Biochemist: The target is a thioredoxin domain-containing protein from Weeksellaceae: MNKFLKQKRNIFILCAALISFGIKANQPSINDFKSPNHSHKVENPTNEDLVFMGENGKKVSLKELKGKVVFVNLWATWCGPCVEEMPTINNLKNKFNGNSNIVFVLLDVEGNIAKSKKFMKGKNYDLPVYIAGKKIPSEYFQGAIPTTLIFNKNGELEANIKGGTDFDRPEVYEFLKNLTEK

The starting binder is a nanobody: QVQLVESGGGLVQAGGSLRLACIASGRTSSNYFMAWFRQAPGKEREFVAAISRTGVATYYGESVKGRFTISRDNAKNTVYLQMNRLKPEDTAVYFCAAQSDNGIYSYGPEDYAFWGQGTQVTVSS

Here is the predicted structure of the unmutated complex.
């Protein structure tokens, strides 16, 4: 169980207990919220990037994924609503097989990538699993799961969906497809 | 909690152009997925155009494709609708609408949480 600084309602439970992952924010007040953009003024060493870590321990940042649409789902295997929406995410992801302009990231907030991978195999889902490579910035995650984040090719946040939903709706596909073509 | 105010409507001859603006204000922590709808007398509200939170993705109703352009300037909290080659059938009240924080693209008016008062566009022959 990774521990983060308990900030806001990191222990807020919608479907079960949740845990934040912590690293100290390293700069004084520049972290005040203005916009989720940090690319043009990167003199701040605490510029909070979203970082994913795969099964092999390799880290990939959202910044490194510029040029691609990034679909991030924050979940856990014990989270009922997360599990209920997962088939719709799998169906959506399969519609983008072969599209190199979009990446799906199933991010286990518990940090147990082996358990998450076993879950995907058991359900026969073709979903790439990750864990947080560092503390998830609070602007993206305040402890509630499921949460789905969609970033455009410039790394800008286009959607922040809290709670379970049906991702297999035609509108969601059209939205993602449009973003991949821009 | 968000207030939307449209401007730029008016009377224009067929073939002419108008530019509508929708200014968003109020307490919000994020930009919204925004749309324009229109309603002619005796008709249901019709989807015109939509734009994603950053402006990267845009969507258009079939009747306006190639003639209308939606854009946004998030520093000014403003969404624009540039309307070119206007026709008499474009005559309507034009409404700006915004989805909630959980919103994703939709062409259905029922999926939009916030609405402006509308601005009249009249295209004469």

Where do they meet?

Structural biologist: Every structure and outcome here is computed, with no measured affinity behind it. Numbering runs sequentially along each chain, without an antibody scheme.

The target offers a strand, Glu158 to Lys162, and a helical face bearing Glu171, Val172, Glu174, Phe175 and Asn178. In the binder's CDR2, Ser52, Arg53 and Thr54 hydrogen-bond to target Glu158, while Ala57 to Tyr59 lie against the helix. In CDR3, Ile104 meets target Ile161, Val172 and Phe175, and Tyr105 rests on the helix.

Biochemist: Does arginine in place of the binder's Ser52 lose or gain affinity?

Structural biologist: It is predicted to lose a great deal. Serine hydrogen-bonds to target Glu158, whereas the mutant cannot be placed reliably on the target. Arginine might seem a natural partner for glutamate, but it is probably too long for this spot.

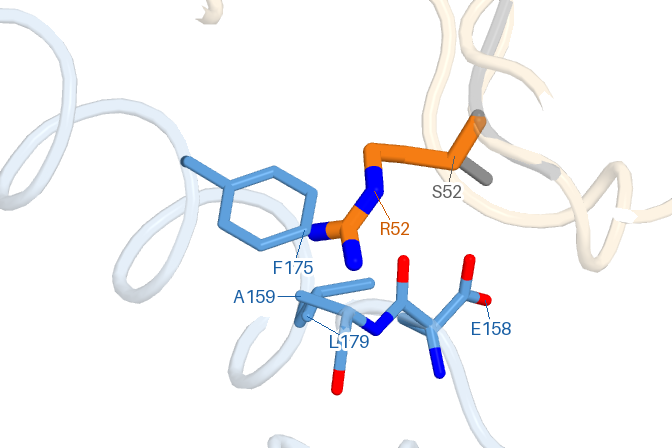
Arginine (orange) in place of Ser52 (gray), overlaid on the earlier pose, with target Glu158, Phe175 and Leu179 in blue. Throughout, dashed lines are the polar contacts of just the one model drawn; the text follows the consensus of the predictions, so the two can differ.

Biochemist: What's the effect on binding of glutamate in place of Asp101, with phenylalanine in place of Tyr105?

Structural biologist: Strongly positive in the prediction, making this the running best. Binder position 101 only grazes target Asn160 either way. Phe105 keeps tyrosine's packing against target Glu171, Glu174 and Phe175, so the hydroxyl looks dispensable. Nearby, binder Tyr107 gains packing and a hydrogen bond with target Glu174. Neither mutation can be credited separately.

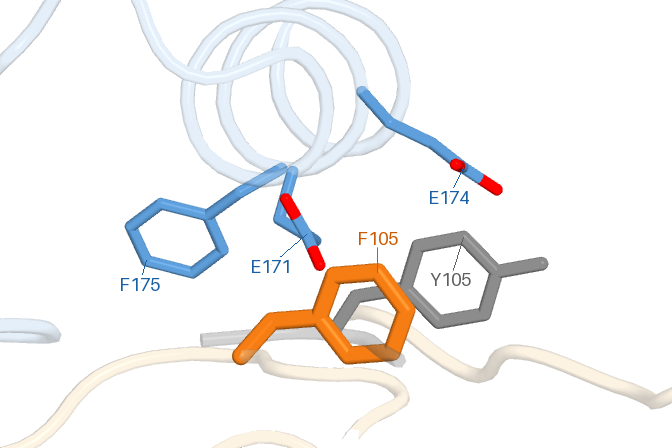
Phenylalanine in place of Tyr105, with target Glu171, Glu174 and Phe175.

Biochemist: Is isoleucine in place of Phe33, plus phenylalanine in place of Asp111, harmful or helpful?

Structural biologist: Roughly neutral, as modelled, so neither is kept. Ile33, in CDR1, still lies against target Phe175, suggesting that another hydrophobic side chain can serve. Asp111 has no steady partner, and Phe111 merely brushes target Arg169. Binder Thr54 gains a backbone hydrogen bond to target Glu158, while binder Phe105 loses its packing with target Glu174.

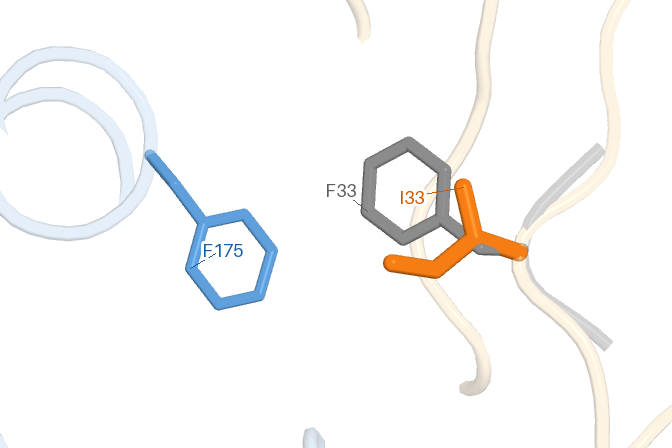
Isoleucine in place of Phe33, with target Phe175.

Biochemist: True or false: glycine in place of Asn102 changes binding very little.

Structural biologist: True, by prediction, and Asn102 stays. Asparagine rests against target Ile161 and Lys162 and hydrogen-bonds to the latter's backbone. Glycine instead bonds backbone to backbone with target Asn160. That may offset the losses, which include binder Arg53's bond to the target's Glu158 backbone and binder Ile104's contact with target Ile161.

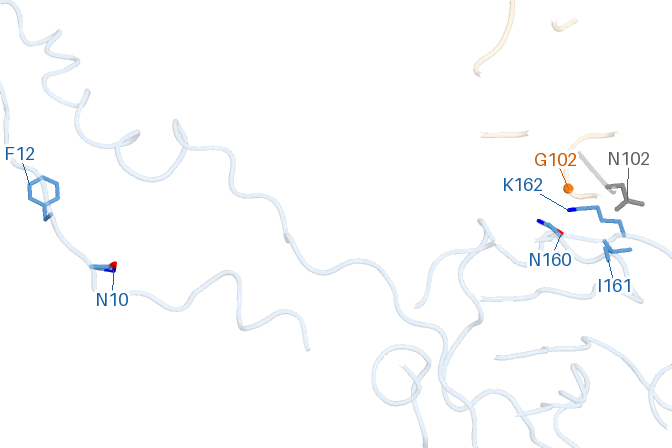
Glycine in place of Asn102, with target Asn160, Ile161 and Lys162.

Biochemist: Does histidine in place of Tyr107 lose or gain affinity?

Structural biologist: Neither is predicted, so tyrosine remains. It lies against target Glu171 and Glu174 and hydrogen-bonds to Glu174, which histidine hardly reaches. I infer that those tyrosine contacts are worth little on balance.

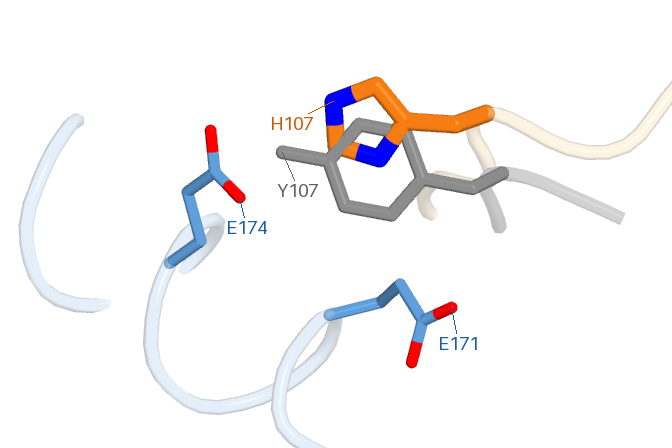
Histidine in place of Tyr107, with target Glu171 and Glu174.

Biochemist: What does isoleucine in place of Ala57 do to binding?

Structural biologist: The computed effect is strongly negative. Alanine fits against target Asn178 and Leu179. Isoleucine also reaches target Phe175 and Lys182, but the binder shifts. Target Asn178 loses its hydrogen bond with the binder's Thr58 backbone and its packing with binder Tyr59, and binder Phe105 slips off target Glu174. The added bulk seems to pry neighbouring contacts apart, so alanine stays.

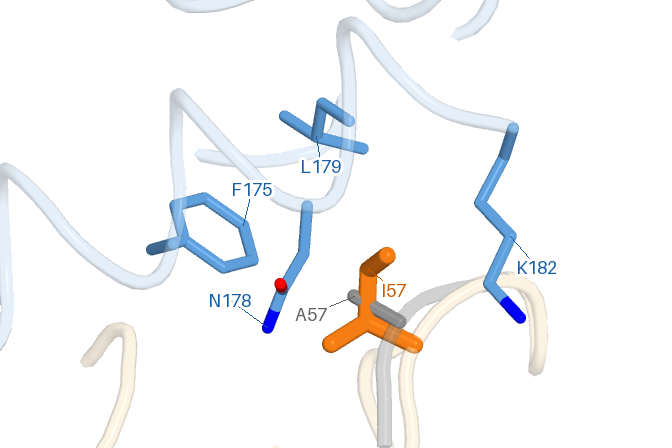
Isoleucine in place of Ala57, with target Phe175, Asn178, Leu179 and Lys182.

Biochemist: Take histidine in place of Thr54, asparagine in place of Thr58 and glutamate in place of Asp111. Harmful or helpful?

Structural biologist: Very harmful in the model, and none is kept. His54 still lies against target Glu156 and Glu158, but trades threonine's hydrogen bond to Glu158 for one to the target's Leu157 backbone. Asn58 preserves the backbone bond to target Asn178, and position 111 still has no steady contact. Histidine is my suspect, though it isn't tested alone.

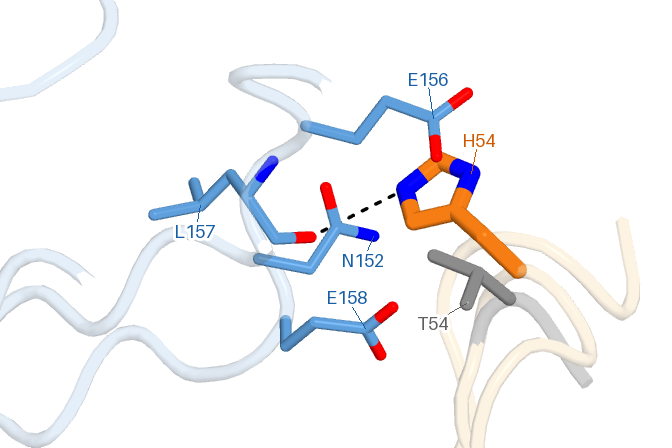
Histidine in place of Thr54, with target Glu156, Leu157 and Glu158.

Biochemist: True or false: isoleucine in place of Ala57, now with asparagine in place of Ser106, changes binding very little.

Structural biologist: False; predicted binding deteriorates sharply, and the running best stands. Position 106 only skims target Glu171 with either residue. Ile57 again reaches target Lys182, while binder Thr58 loses its bond to target Asn178 and binder Tyr59 leaves target Phe175 and Asn178. This resembles the damage from isoleucine alone.

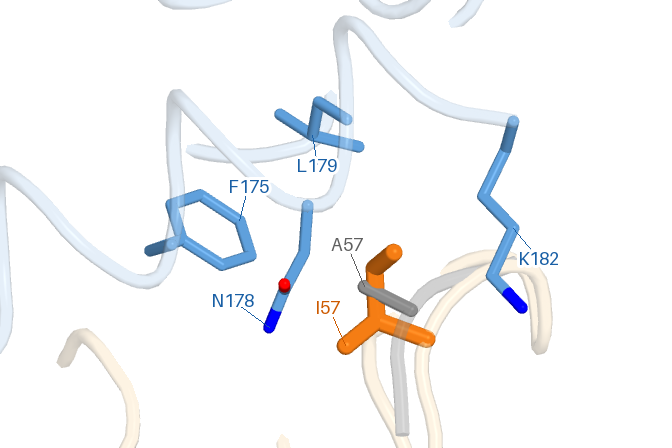
Isoleucine in place of Ala57, with target Phe175, Asn178, Leu179 and Lys182.

Biochemist: Could you tell me whether arginine in place of Tyr107 loses or gains affinity?

Structural biologist: It gains predicted affinity and becomes the running best. Tyrosine's packing and hydrogen bond give way to a salt bridge with target Glu174 and a bond from Arg107's backbone to target Glu171. A positive charge plausibly suits this acidic patch, enough to outweigh binder Ala57's lost contact with target Leu179.

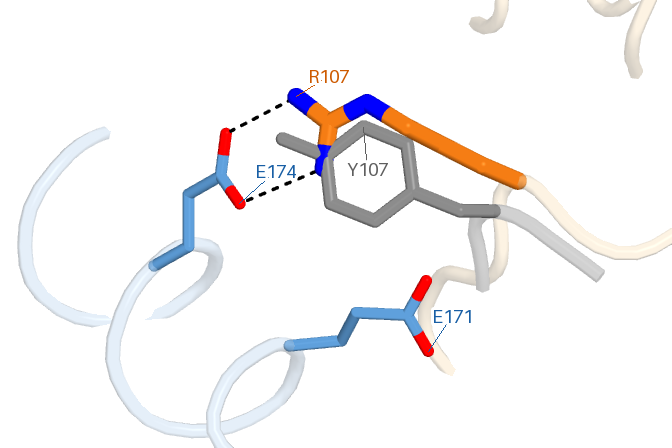
Arginine in place of Tyr107, with target Glu171 and Glu174.

Biochemist: What's the effect of leucine in place of Thr58, with lysine in place of Phe105?

Structural biologist: Strongly negative, as computed, so both are dropped. Leu58 loses the backbone bond to target Asn178, and Lys105 only grazes target Glu171, Glu174 and Phe175, which the ring covers. The binder moves, losing backbone bonds from its Arg53 to target Glu158 and its Arg107 to target Glu171, although its Asp111 escapes that glutamate's like charge. Position 105 may need a ring more than a charge, but either mutation could be responsible.

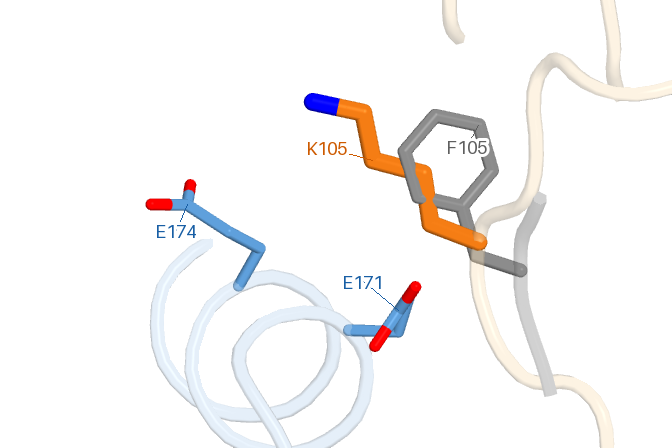
Lysine in place of Phe105, with the earlier binder overlaid on the new pose beside target Glu171 and Glu174.

Biochemist: Is it harmful or helpful to put phenylalanine in place of Ser29, serine in place of Thr54 and isoleucine in place of Val56?

Structural biologist: Neither, the prediction says, and the mutant is set aside. Position 29 has no steady contact before or after. Ser54 gives up threonine's packing but retains hydrogen bonds to target Asn152 and Glu158, adding a backbone bond to the latter. Ile56 leans on target Lys182, as valine does.

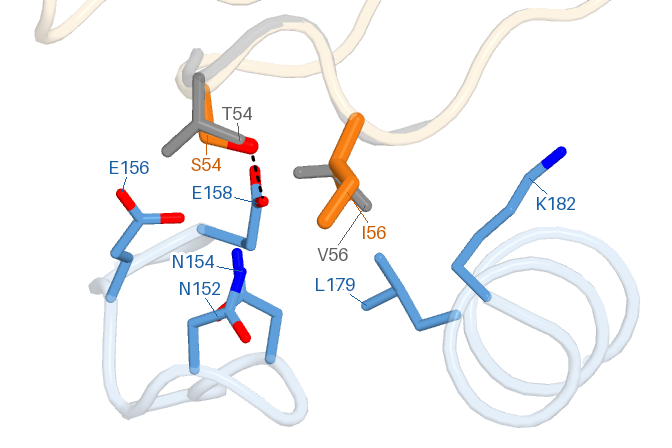
Serine in place of Thr54 and isoleucine in place of Val56, with the earlier binder overlaid on the new pose beside target Asn152, Glu158 and Lys182.

Biochemist: True or false: just serine in place of Thr54 and isoleucine in place of Val56 change binding very little.

Structural biologist: True in the model, so the running best is unchanged. Ser54 makes those same hydrogen bonds and here retains packing with target Glu156, while Ile56 reaches target Asn152 as well as Lys182. A small hydroxyl-bearing residue appears sufficient at 54.

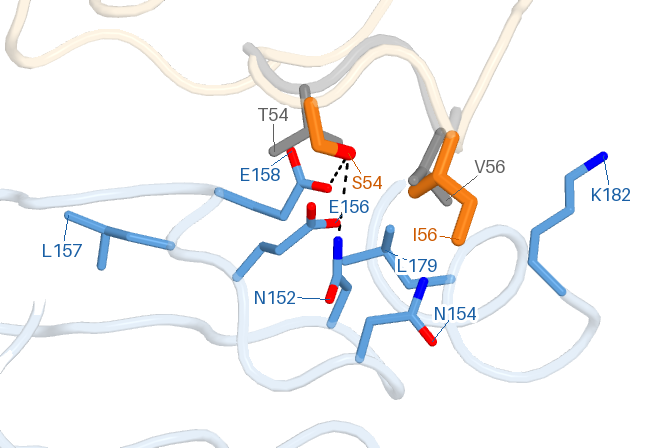
Serine in place of Thr54 and isoleucine in place of Val56, with target Asn152, Glu156, Glu158 and Lys182.

Biochemist: Is affinity lost or gained with isoleucine in place of Val56, phenylalanine in place of Tyr59 and serine in place of Gly108?

Structural biologist: A gain is predicted, and all three enter the running best. Ile56 keeps the contact with target Lys182, and Phe59 those with target Phe175 and Asn178. Ser108 newly brushes target Glu171, and binder Ala57 now settles against target Phe175. Since Ile56 appears in neutral mutants, I suspect position 59 or 108, perhaps through a snugger fit on the helix.

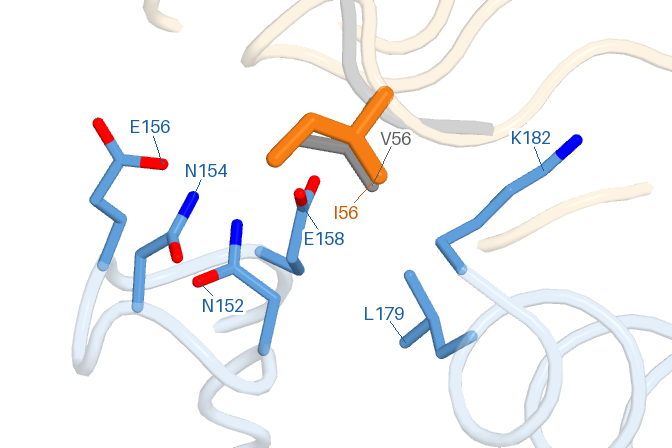
Isoleucine in place of Val56, with target Asn152, Leu179 and Lys182.

Biochemist: What's the predicted effect of aspartate in place of Ser108?

Structural biologist: Neutral. Both residues scarcely meet target Glu171, which may be why the added negative charge is tolerated. Serine stays.

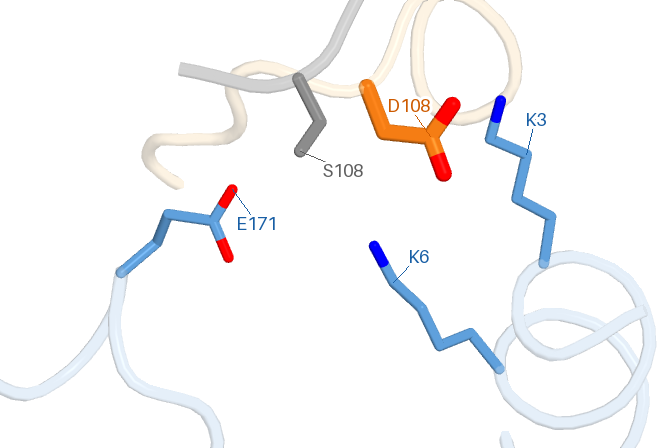
Aspartate in place of Ser108, with target Lys3, Lys6 and Glu171.

Biochemist: Is tyrosine in place of Phe59, with threonine in place of Ile104, harmful or helpful?

Structural biologist: It is predicted to be very harmful and isn't kept. In the running best, Phe59 covers target Phe175 and Asn178, and Ile104 nestles against target Ile161 and Val172; the mutant has no dependable binding arrangement. Earlier designs accommodate Tyr59, so the likelier cause is the smaller, polar threonine facing a hydrophobic patch.

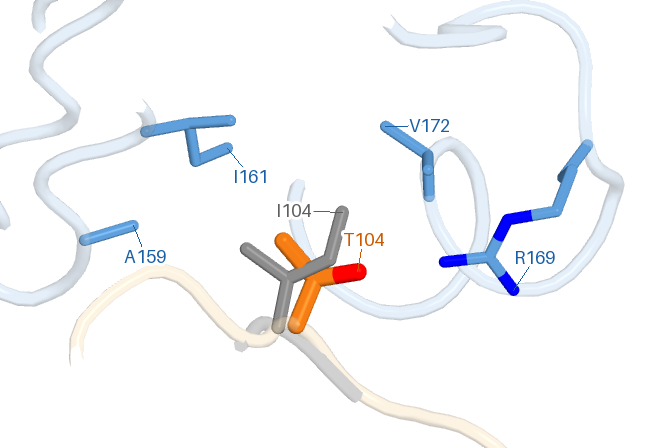
Threonine in place of Ile104, overlaid on the earlier pose, with target Ala159, Ile161 and Val172.

Biochemist: True or false: serine in place of Ile56, with glutamate in place of Ile104, changes binding very little.

Structural biologist: False; modelled binding deteriorates greatly, and both isoleucines stay. Again no trustworthy pose emerges. Serine would offer target Lys182 less surface, and glutamate would bring a charge against target Ile161 and Val172. That points again to position 104, though neither mutant isolates it.

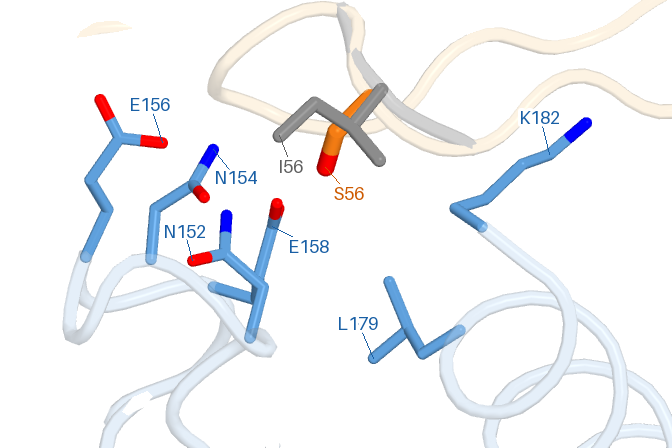
Serine in place of Ile56, overlaid on the earlier pose, with target Asn152, Leu179 and Lys182.

Biochemist: Relative to this running best, does glycine in place of Asn102 lose or gain affinity?

Structural biologist: Neither is expected, so asparagine remains. Its contacts with target Ile161 and Lys162 again give way to a bond between glycine's backbone and that of target Asn160, and binder Ile104 picks up target Ala159. The loop apparently has two comparable ways to hold this strand.

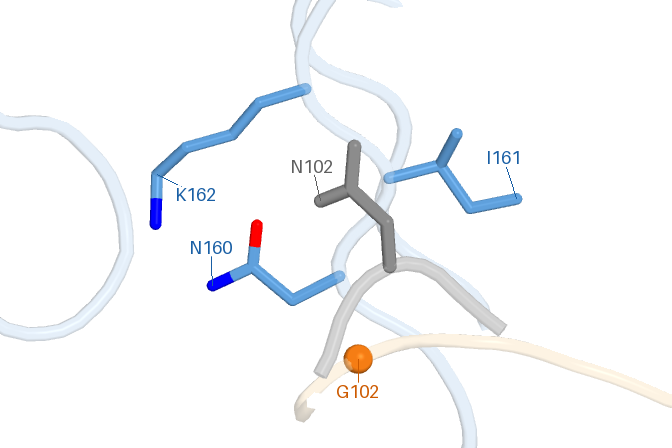
Glycine in place of Asn102, with target Asn160, Ile161 and Lys162.

Biochemist: Which design comes out best overall?

Structural biologist: The one carrying Ile56, Phe59, Glu101, Phe105, Arg107 and Ser108. It has a confidently modelled interface and is predicted to bind far better than the start: QVQLVESGGGLVQAGGSLRLACIASGRTSSNYFMAWFRQAPGKEREFVAAISRTGIATFYGESVKGRFTISRDNAKNTVYLQMNRLKPEDTAVYFCAAQSENGIFSRSPEDYAFWGQGTQVTVSS

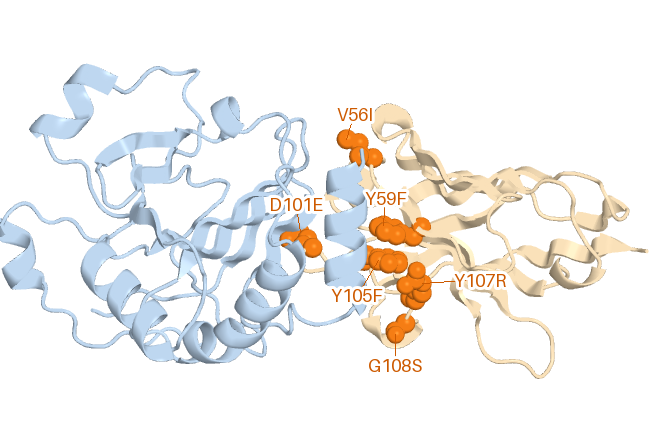
The whole final complex, with the target pale blue, the binder pale orange and side chains that differ from the start as orange spheres.

Biochemist: So what does this target want from a binder?

Structural biologist: The predictions favor small hydrogen-bonding residues facing target Glu158: serine at binder position 52, and threonine or serine at 54. Along the target's helix, they favor a small Ala57, a backbone bond from 58 to target Asn178, and rings at 59 and 105 around target Phe175, both phenylalanine in the best design. They also favor hydrophobic Ile104 against target Ile161 and Val172, and Arg107 paired with target Glu174, the one gain traced to a single mutation.

Binder positions 29, 33, 102, 108 and 111 look more forgiving, and 56 accepts valine or isoleucine. The predictions argue against bulk at 52 or 57 and, less certainly because other mutations accompany them, against histidine at 54, leucine at 58, lysine at 105 and polar or charged residues at 104.